Side-chain preferences of a minibinder against a bacterial DUF2441 domain-containing protein

A phenylalanine on a target helix, surrounded by mostly aliphatic side chains, was the landmark of this site on a bacterial DUF2441 domain-containing protein. The binder was a 64-residue minibinder. All structures and effects described here came from comparing computed predictions, and none was measured.

Target sequence: MSIVLYSADRRGRYNANALMDFSSMQPPVTDTYAIDSFIGAKFNFKISEHGLRYLFPRRELNGDDLMELIVELVRQMQFPEKPSRYQSIFACKSIEDADSFRKKYREQEGPQPIYEILINEDTNVHHGDMRLLDLNASSDNAAMVFTKAIWYWSGISSMNPFWEYIVPLPIQVGSMVEE

Starting binder sequence: SELEAFLRQLGLSDDEVETTLRYARDGQEEADAADESGEANPKDQFIIILLGIALALLLIFLAR

Folding the sequences together gives this model.
């Protein structure tokens, strides 16, 4: 049985009614042998555009890049059955939620059409509160950052949640439902 | 400490916990030096410490 989720196409990567696969771009050849070994050993070099962007930022590494890495390390330690954010796309349960998500980035990224993402009951998705992934330097310590990552993978709600679905690639893209 | 207890809860061995705590202390020292020079804000200092911990964990996982 098909289940429909909705994803805003932030980077122009979706094609209606087509299969979307892992990124075809190769990681940059740099002094990143630890990251290359990590990607090779853990992902067989199959990473999403999200993974490529956060593991090999074209700028100085920032808190968001670090949080993504911590979240993945916690996944590997305690939640290996959950899909990796580095191998996935992100979707919402409704068009309204996808619209709320894209409004946060509309001015920076231009049009972000919303597409259907088609999955089945057996698709290994994770439903997590992405609010938990915000670093707060004024109130977080290291133990709390890792605890929030555990809460994220456990499906625990923050006080003001913003829920997302992590949907592992490859995925079937459906119709564009909003421009 | 809270971090030490948490690392043991994650299943790290005594040696792995010690290594991670050492990287955290090295990051703290780097953050303190940056703060004394006036080059870093509190967010940057926190990120430096977290980076140390994350690097230790990444190396531990690669060694396993």
């Amino acid at each position: 049985m098909s289940i429909v989720l909705y994803s805003a196409d932030r980077r122009g990567r979706y094609n209606a009614n087509a299969l979307m696969d892992f990124s075809s771009m190769q990681p940059p050849v740099t002094d990143t042998y630890a990251i290359d070994s990590f990607i090779g050993a853990k992902f067989n070099f199959k990473i999403s555009e999200h993974g490529l962007r956060y593991l090999f930022p074209r700028r100085e590494l920032n808190g968001d890049d670090l949080m993504e890495l911590i979240v993945e390390l916690v996944r590997q330690m305690q939640f290996p059955e959950k899909p990796s954010r580095y191998q996935s796309i992100f979707a919402c349960k409704s068009i309204e939620d996808a619209d709320s998500f894209r409004k946060k980035y509309r001015e920076q990224e231009g049009p972000q059409p919303i597409y259907e993402i088609l999955i089945n009951e057996d698709t290994n998705v994770h439903h997590g509160d992405m609010r938990l992934l915000d670093l707060n330097a004024s109130s977080d310590n290291a133990a709390m950052v890792f605890t929030k990552a555990i809460w994220y993978w456990s499906g625990i709600s923050s006080m003001n949640p913003f829920w997302e679905y992590i949907v592992p690639l490859p995925i079937q893209v459906g119709s564009m439902v909003e421009e | 400490s809270e971090l030490e207890a948490f690392l043991r809860q994650l299943g790290l061995s005594d040696d792995e916990v010690e290594t991670t705590l050492r990287y955290a202390r090295d990051g703290q020292e780097e953050a303190d030096a940056a703060d004394e020079s006036g080059e870093a804000n509190p967010k940057d200092q926190f990120i430096i410490i977290l980076l140390g911990i994350a690097l230790a964990l990444l190396l531990i996982f690669l060694a396993r």

That phenylalanine, target F146, lay against F6 from the binder's first helix and I53 and L57 from its third, which supplied most of the interface. Each mutant was compared with the parent sequence, meaning the best design up to that point. All mutations were in the binder.

L51K, in the third helix, was predicted to be advantageous. The leucine had rested against target L66. Lysine kept that contact, reached target L61 and formed a salt bridge with target E60, suggesting that a long chain with a charged tip suited this border between helix and loop. Elsewhere, binder Q9 gained a backbone hydrogen bond with target Q78, and binder L57 met target L73. The mutation was carried forward.

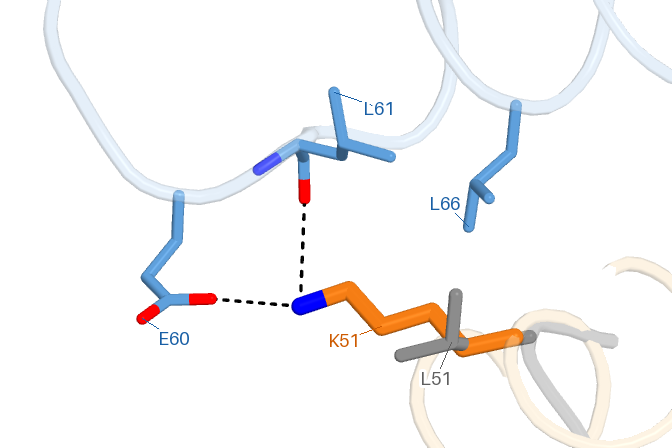
L51K beside target E60, L61 and L66, with the old side chain in gray, the new one in orange and target residues in blue. Here and below, any dashes link polar atoms that lie close in one sampled model; some don't hold up in repeat predictions, and the text doesn't count them.

K51V was strongly disfavored by the calculation. Where lysine had engaged target E60, L61 and L66, the valine mutant could not be placed reliably on the target. A short, beta-branched side chain offers no charge and fits helices poorly, and either drawback may have contributed.

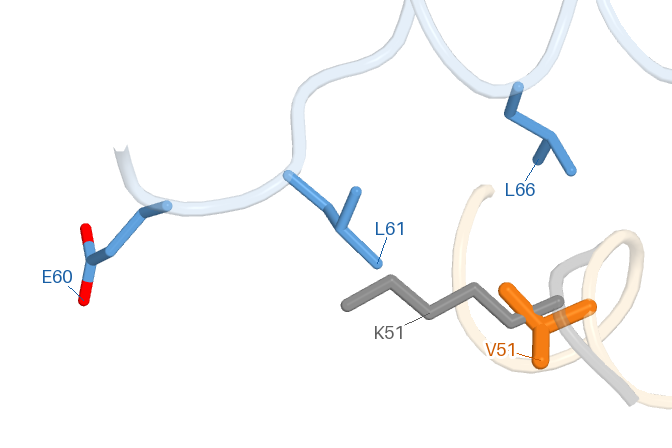
K51V with target E60, L61 and L66.

E2I, at the start of the first helix, came out far behind in the prediction. Glutamate had leaned on target A143, which isoleucine only grazed, and the salt bridge between binder K51 and target E60 disappeared. The small local change did not readily explain so large a penalty.

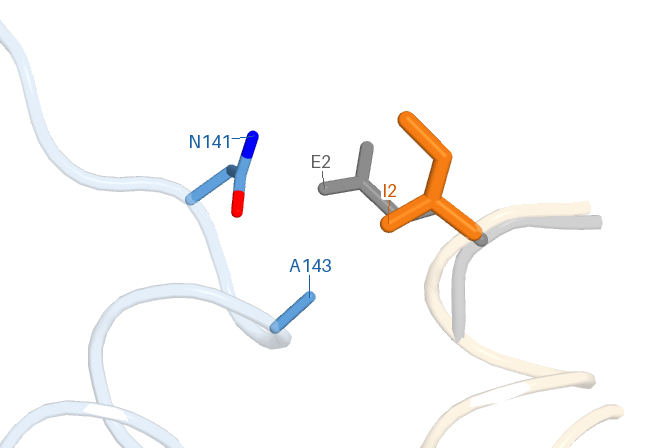
E2I with target N141 and A143.

L50D was predicted to be severely damaging. From the third helix, leucine had nestled among target L66, I70, L135 and A142, whereas the aspartate mutant had no dependable binding geometry. The likely cause was the cost of stripping water from a carboxylate in such nonpolar surroundings.

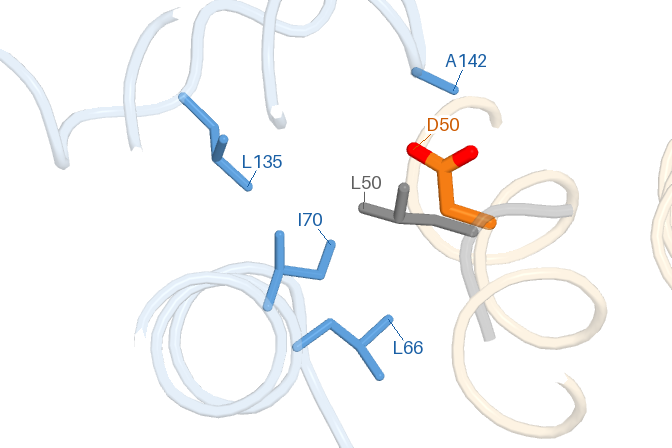
L50D with target L66, I70, L135 and A142.

F46L, a turn earlier on that helix, was predicted to bind much more tightly. Phenylalanine had contacted target L135, A137, D140, N141 and V145, and leucine retained only L135, D140 and N141. Binder K43 and I47 now reached target L135, while binder L50 lost it. The smaller side chain may have let the helix settle better against this target loop. This mutant became the parent sequence.

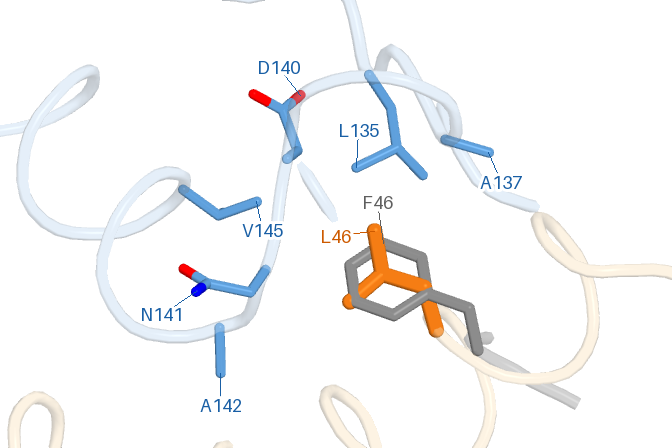
F46L with target L135, A137, D140, N141, A142 and V145.

The double mutant K51L/L55K was computed to be unfavorable. In the parent sequence, K51 now donated a hydrogen bond to the backbone of target L61, and leucine gave this up while staying against target L66. Binder L55 had only brushed target A34, and lysine there found no lasting partner. Losing the polar tip at 51 was a plausible cause, consistent with L51K, although the two mutations were not separated here.

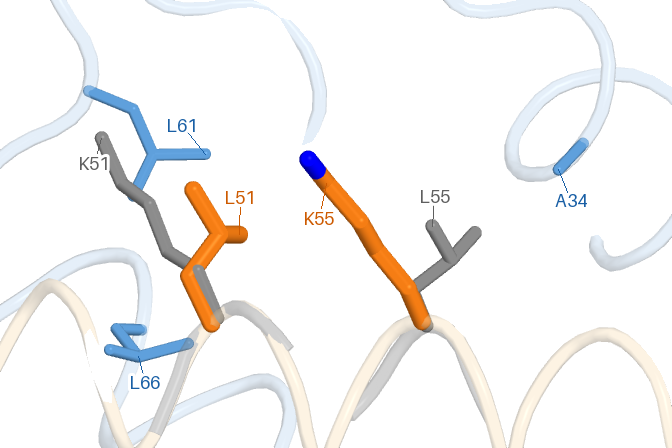
K51L/L55K with target A34, L61 and L66.

E2P was predicted to be tolerated, with no real gain, and was not kept. Proline loosened the contact with target A143 much as isoleucine had, so that contact seemed dispensable. Proline is also generally easier to accommodate at the start of a helix than in its middle.

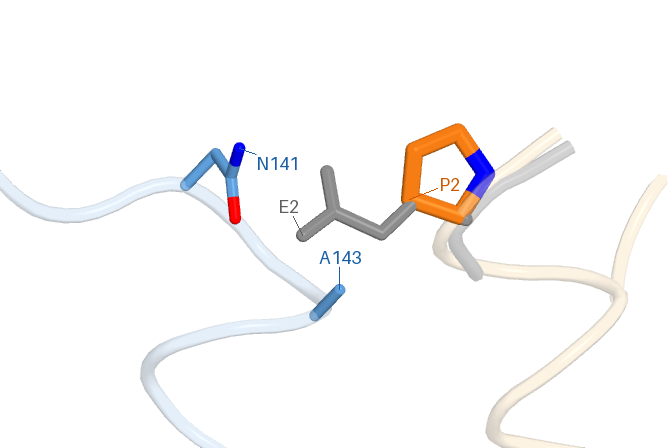
E2P with target N141 and A143.

With K43V/L46Y, the binder was predicted to bind far more weakly. Lysine had lain against target L135 and A137, while valine hardly reached A137. Tyrosine kept the leucine's partners and added target A137 and a hydrogen bond to the backbone of target D140. However, binder I47 lost target L135, and binder L50 lost target L66 and I70. A bulky ring at 46 may have disturbed the neighboring packing, but the valine could have shared the blame.

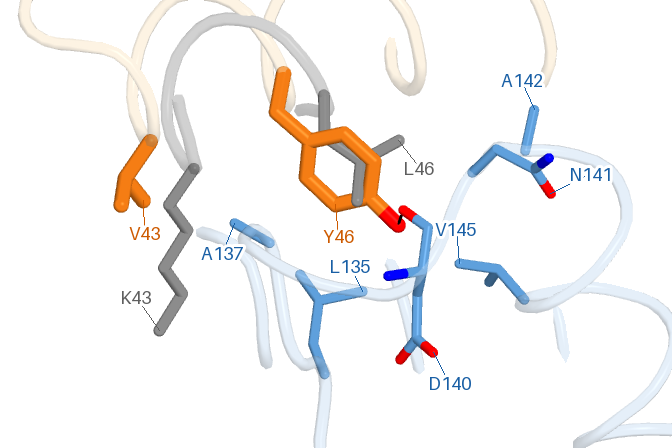
K43V/L46Y with target L135, A137, D140, N141, A142 and V145.

The calculation disfavored K51S. Serine lost the hydrogen bond to the backbone of target L61 and kept only a glancing contact with target L66. Polarity alone was apparently insufficient without the reach of lysine.

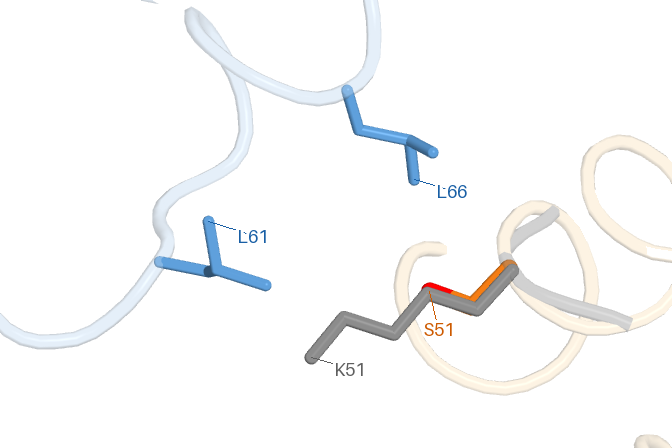
K51S with target L61 and L66.

E2M came out level in the prediction, so glutamate stayed. Methionine, too, merely skimmed target A143. Since both it and proline were tolerated, the earlier isoleucine penalty, seen in a different parent sequence, did not point to a general need for negative charge here.

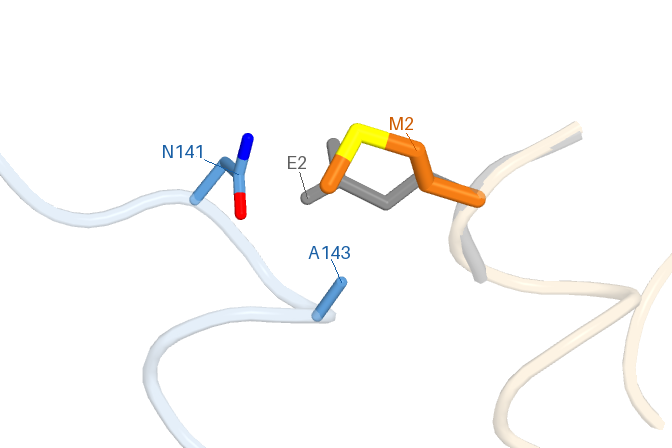
E2M with target N141 and A143.

L55R/F61V, in the later part of the third helix, was favored by the calculation. Arginine replaced a marginal contact with target A34 by a hydrogen bond to target Y33. At 61, phenylalanine had covered target L73, Q76 and M77. Valine kept L73 and M77 and met target K42, with which it formed a backbone hydrogen bond. Binder L50 also gained target F146. Both mutations were carried forward, and neither could be credited alone.

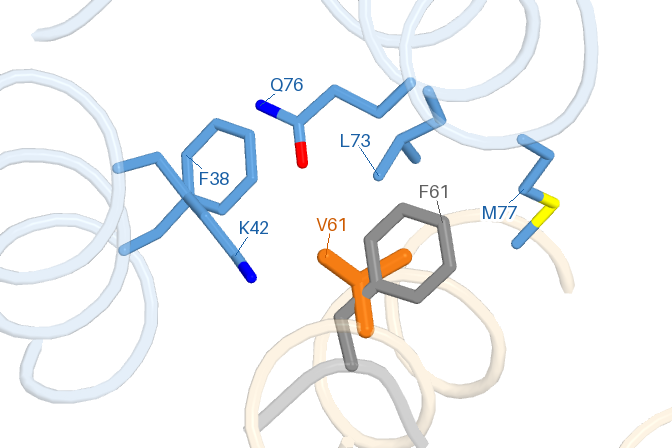
F61V with target F38, K42, L73, Q76 and M77.

A54T, in the middle of the third helix, was computed to be neutral. Alanine had sat at the fringe of target L66, L69, I70 and L73, and threonine made firmer contact with L66 and L69. Its hydroxyl group and lower helix propensity may have offset the extra packing. Alanine was retained.

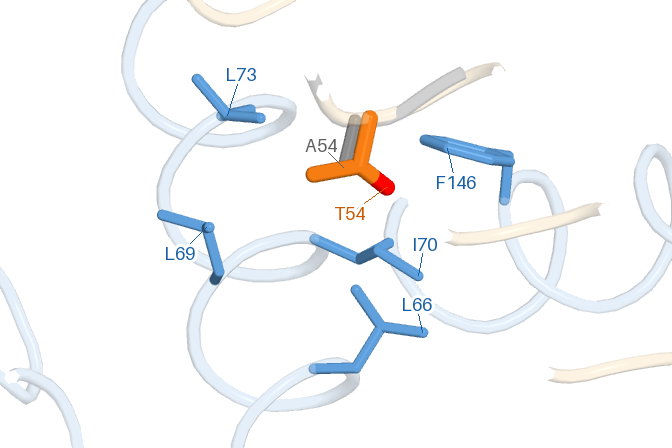
A54T with target L66, L69, I70, L73 and F146.

F6V, in the first helix, came out ahead in the prediction. Phenylalanine had spanned target F146 and I150, and valine held only F146. Binder L3 gained target A142 and A143, and binder Q9 traded its hydrogen bond with target Q78 for contact with I150. Binder E2 lost target A143, and binder L50 lost F146. Removing the ring perhaps allowed the first helix to seat itself better. V6 joined the parent sequence.

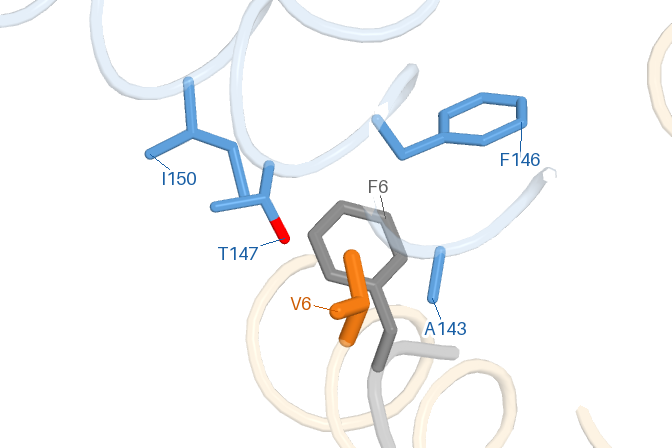
F6V with target A143, F146, T147 and I150.

K43Y was neither favored nor disfavored by the calculation. Tyrosine lay against target L135 and A137 just as lysine had, suggesting that a ring could stand in for the lysine's hydrocarbon stem. Binder L50 regained target L135 and binder K51 its salt bridge with target E60, without net benefit. The mutation was not adopted.

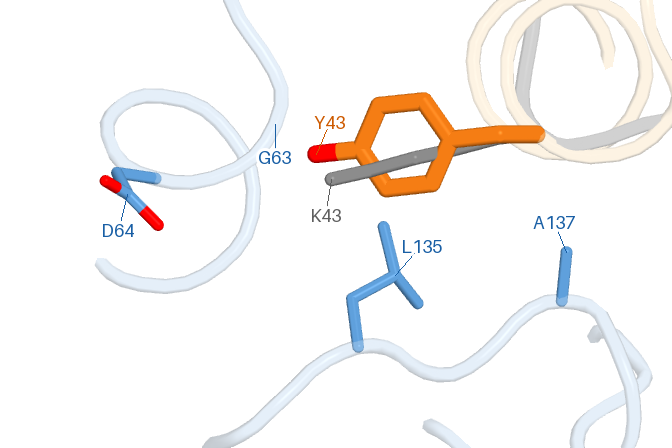
K43Y with target G63, D64, L135 and A137.

R55Y was predicted to be tolerated but no better, and arginine remained. By then the arginine was simply resting against target Y33, and tyrosine had no consistent partner. Binder I47 also lost target L66, and binder L58 lost Y33. The lack of a penalty suggested that these contacts contributed little in this background.

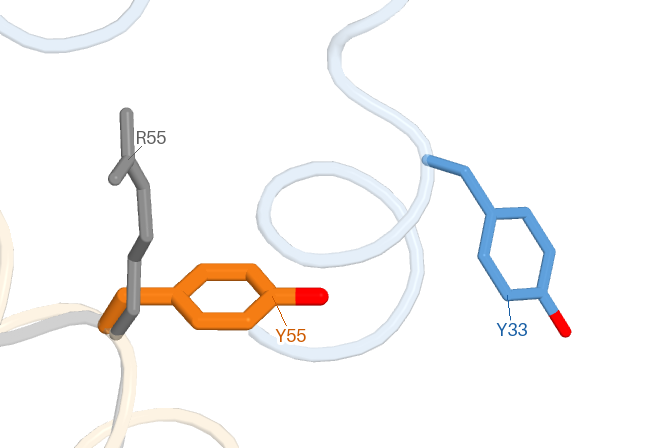
R55Y with target Y33.

The best design overall was F6V/F46L/L51K/L55R/F61V. It came out far ahead of the starting binder in the prediction, and its interface was modelled with confidence.

Final binder sequence: SELEAVLRQLGLSDDEVETTLRYARDGQEEADAADESGEANPKDQLIIILKGIARALLLIVLAR

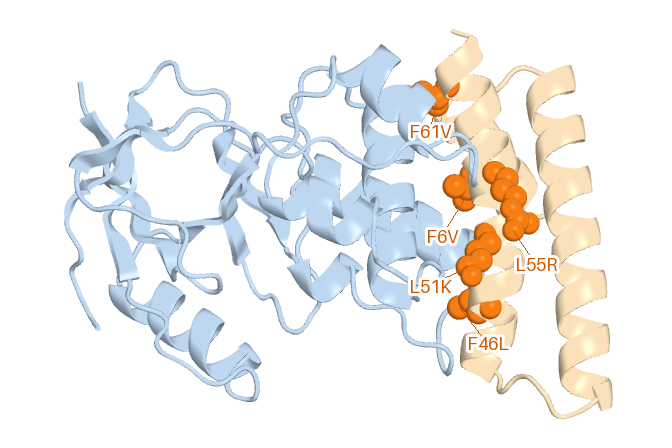
The whole final complex, with the target in pale blue, the binder in pale orange and side chains that differ from the start as orange spheres.

Taken together, the predictions favored a largely aliphatic third helix laid along the target's nonpolar surface. Binder L50 sat among target L66, I70, A142 and V145, with binder L46 and I47 against target L135. Binder V6, I53 and L57 surrounded target F146. Binder L10 and V61 met target M77, and binder L58 and L62 covered target F38, although several of these positions were never varied. At binder position 51, the preferred residue was lysine, long enough to lie along target L66 and offer a polar tip to the loop at E60 and L61.

The calculations also preferred moderate size, with leucine at binder position 46 and valine at 6 each outperforming phenylalanine. Positions 43, 54 and 55 each accepted an alternative, and position 2 accepted proline or methionine. The changes to avoid, as predicted, were an acidic residue at 50, an aromatic ring at 46, a short or purely nonpolar side chain at 51 and, for reasons the contacts left unclear, isoleucine at 2.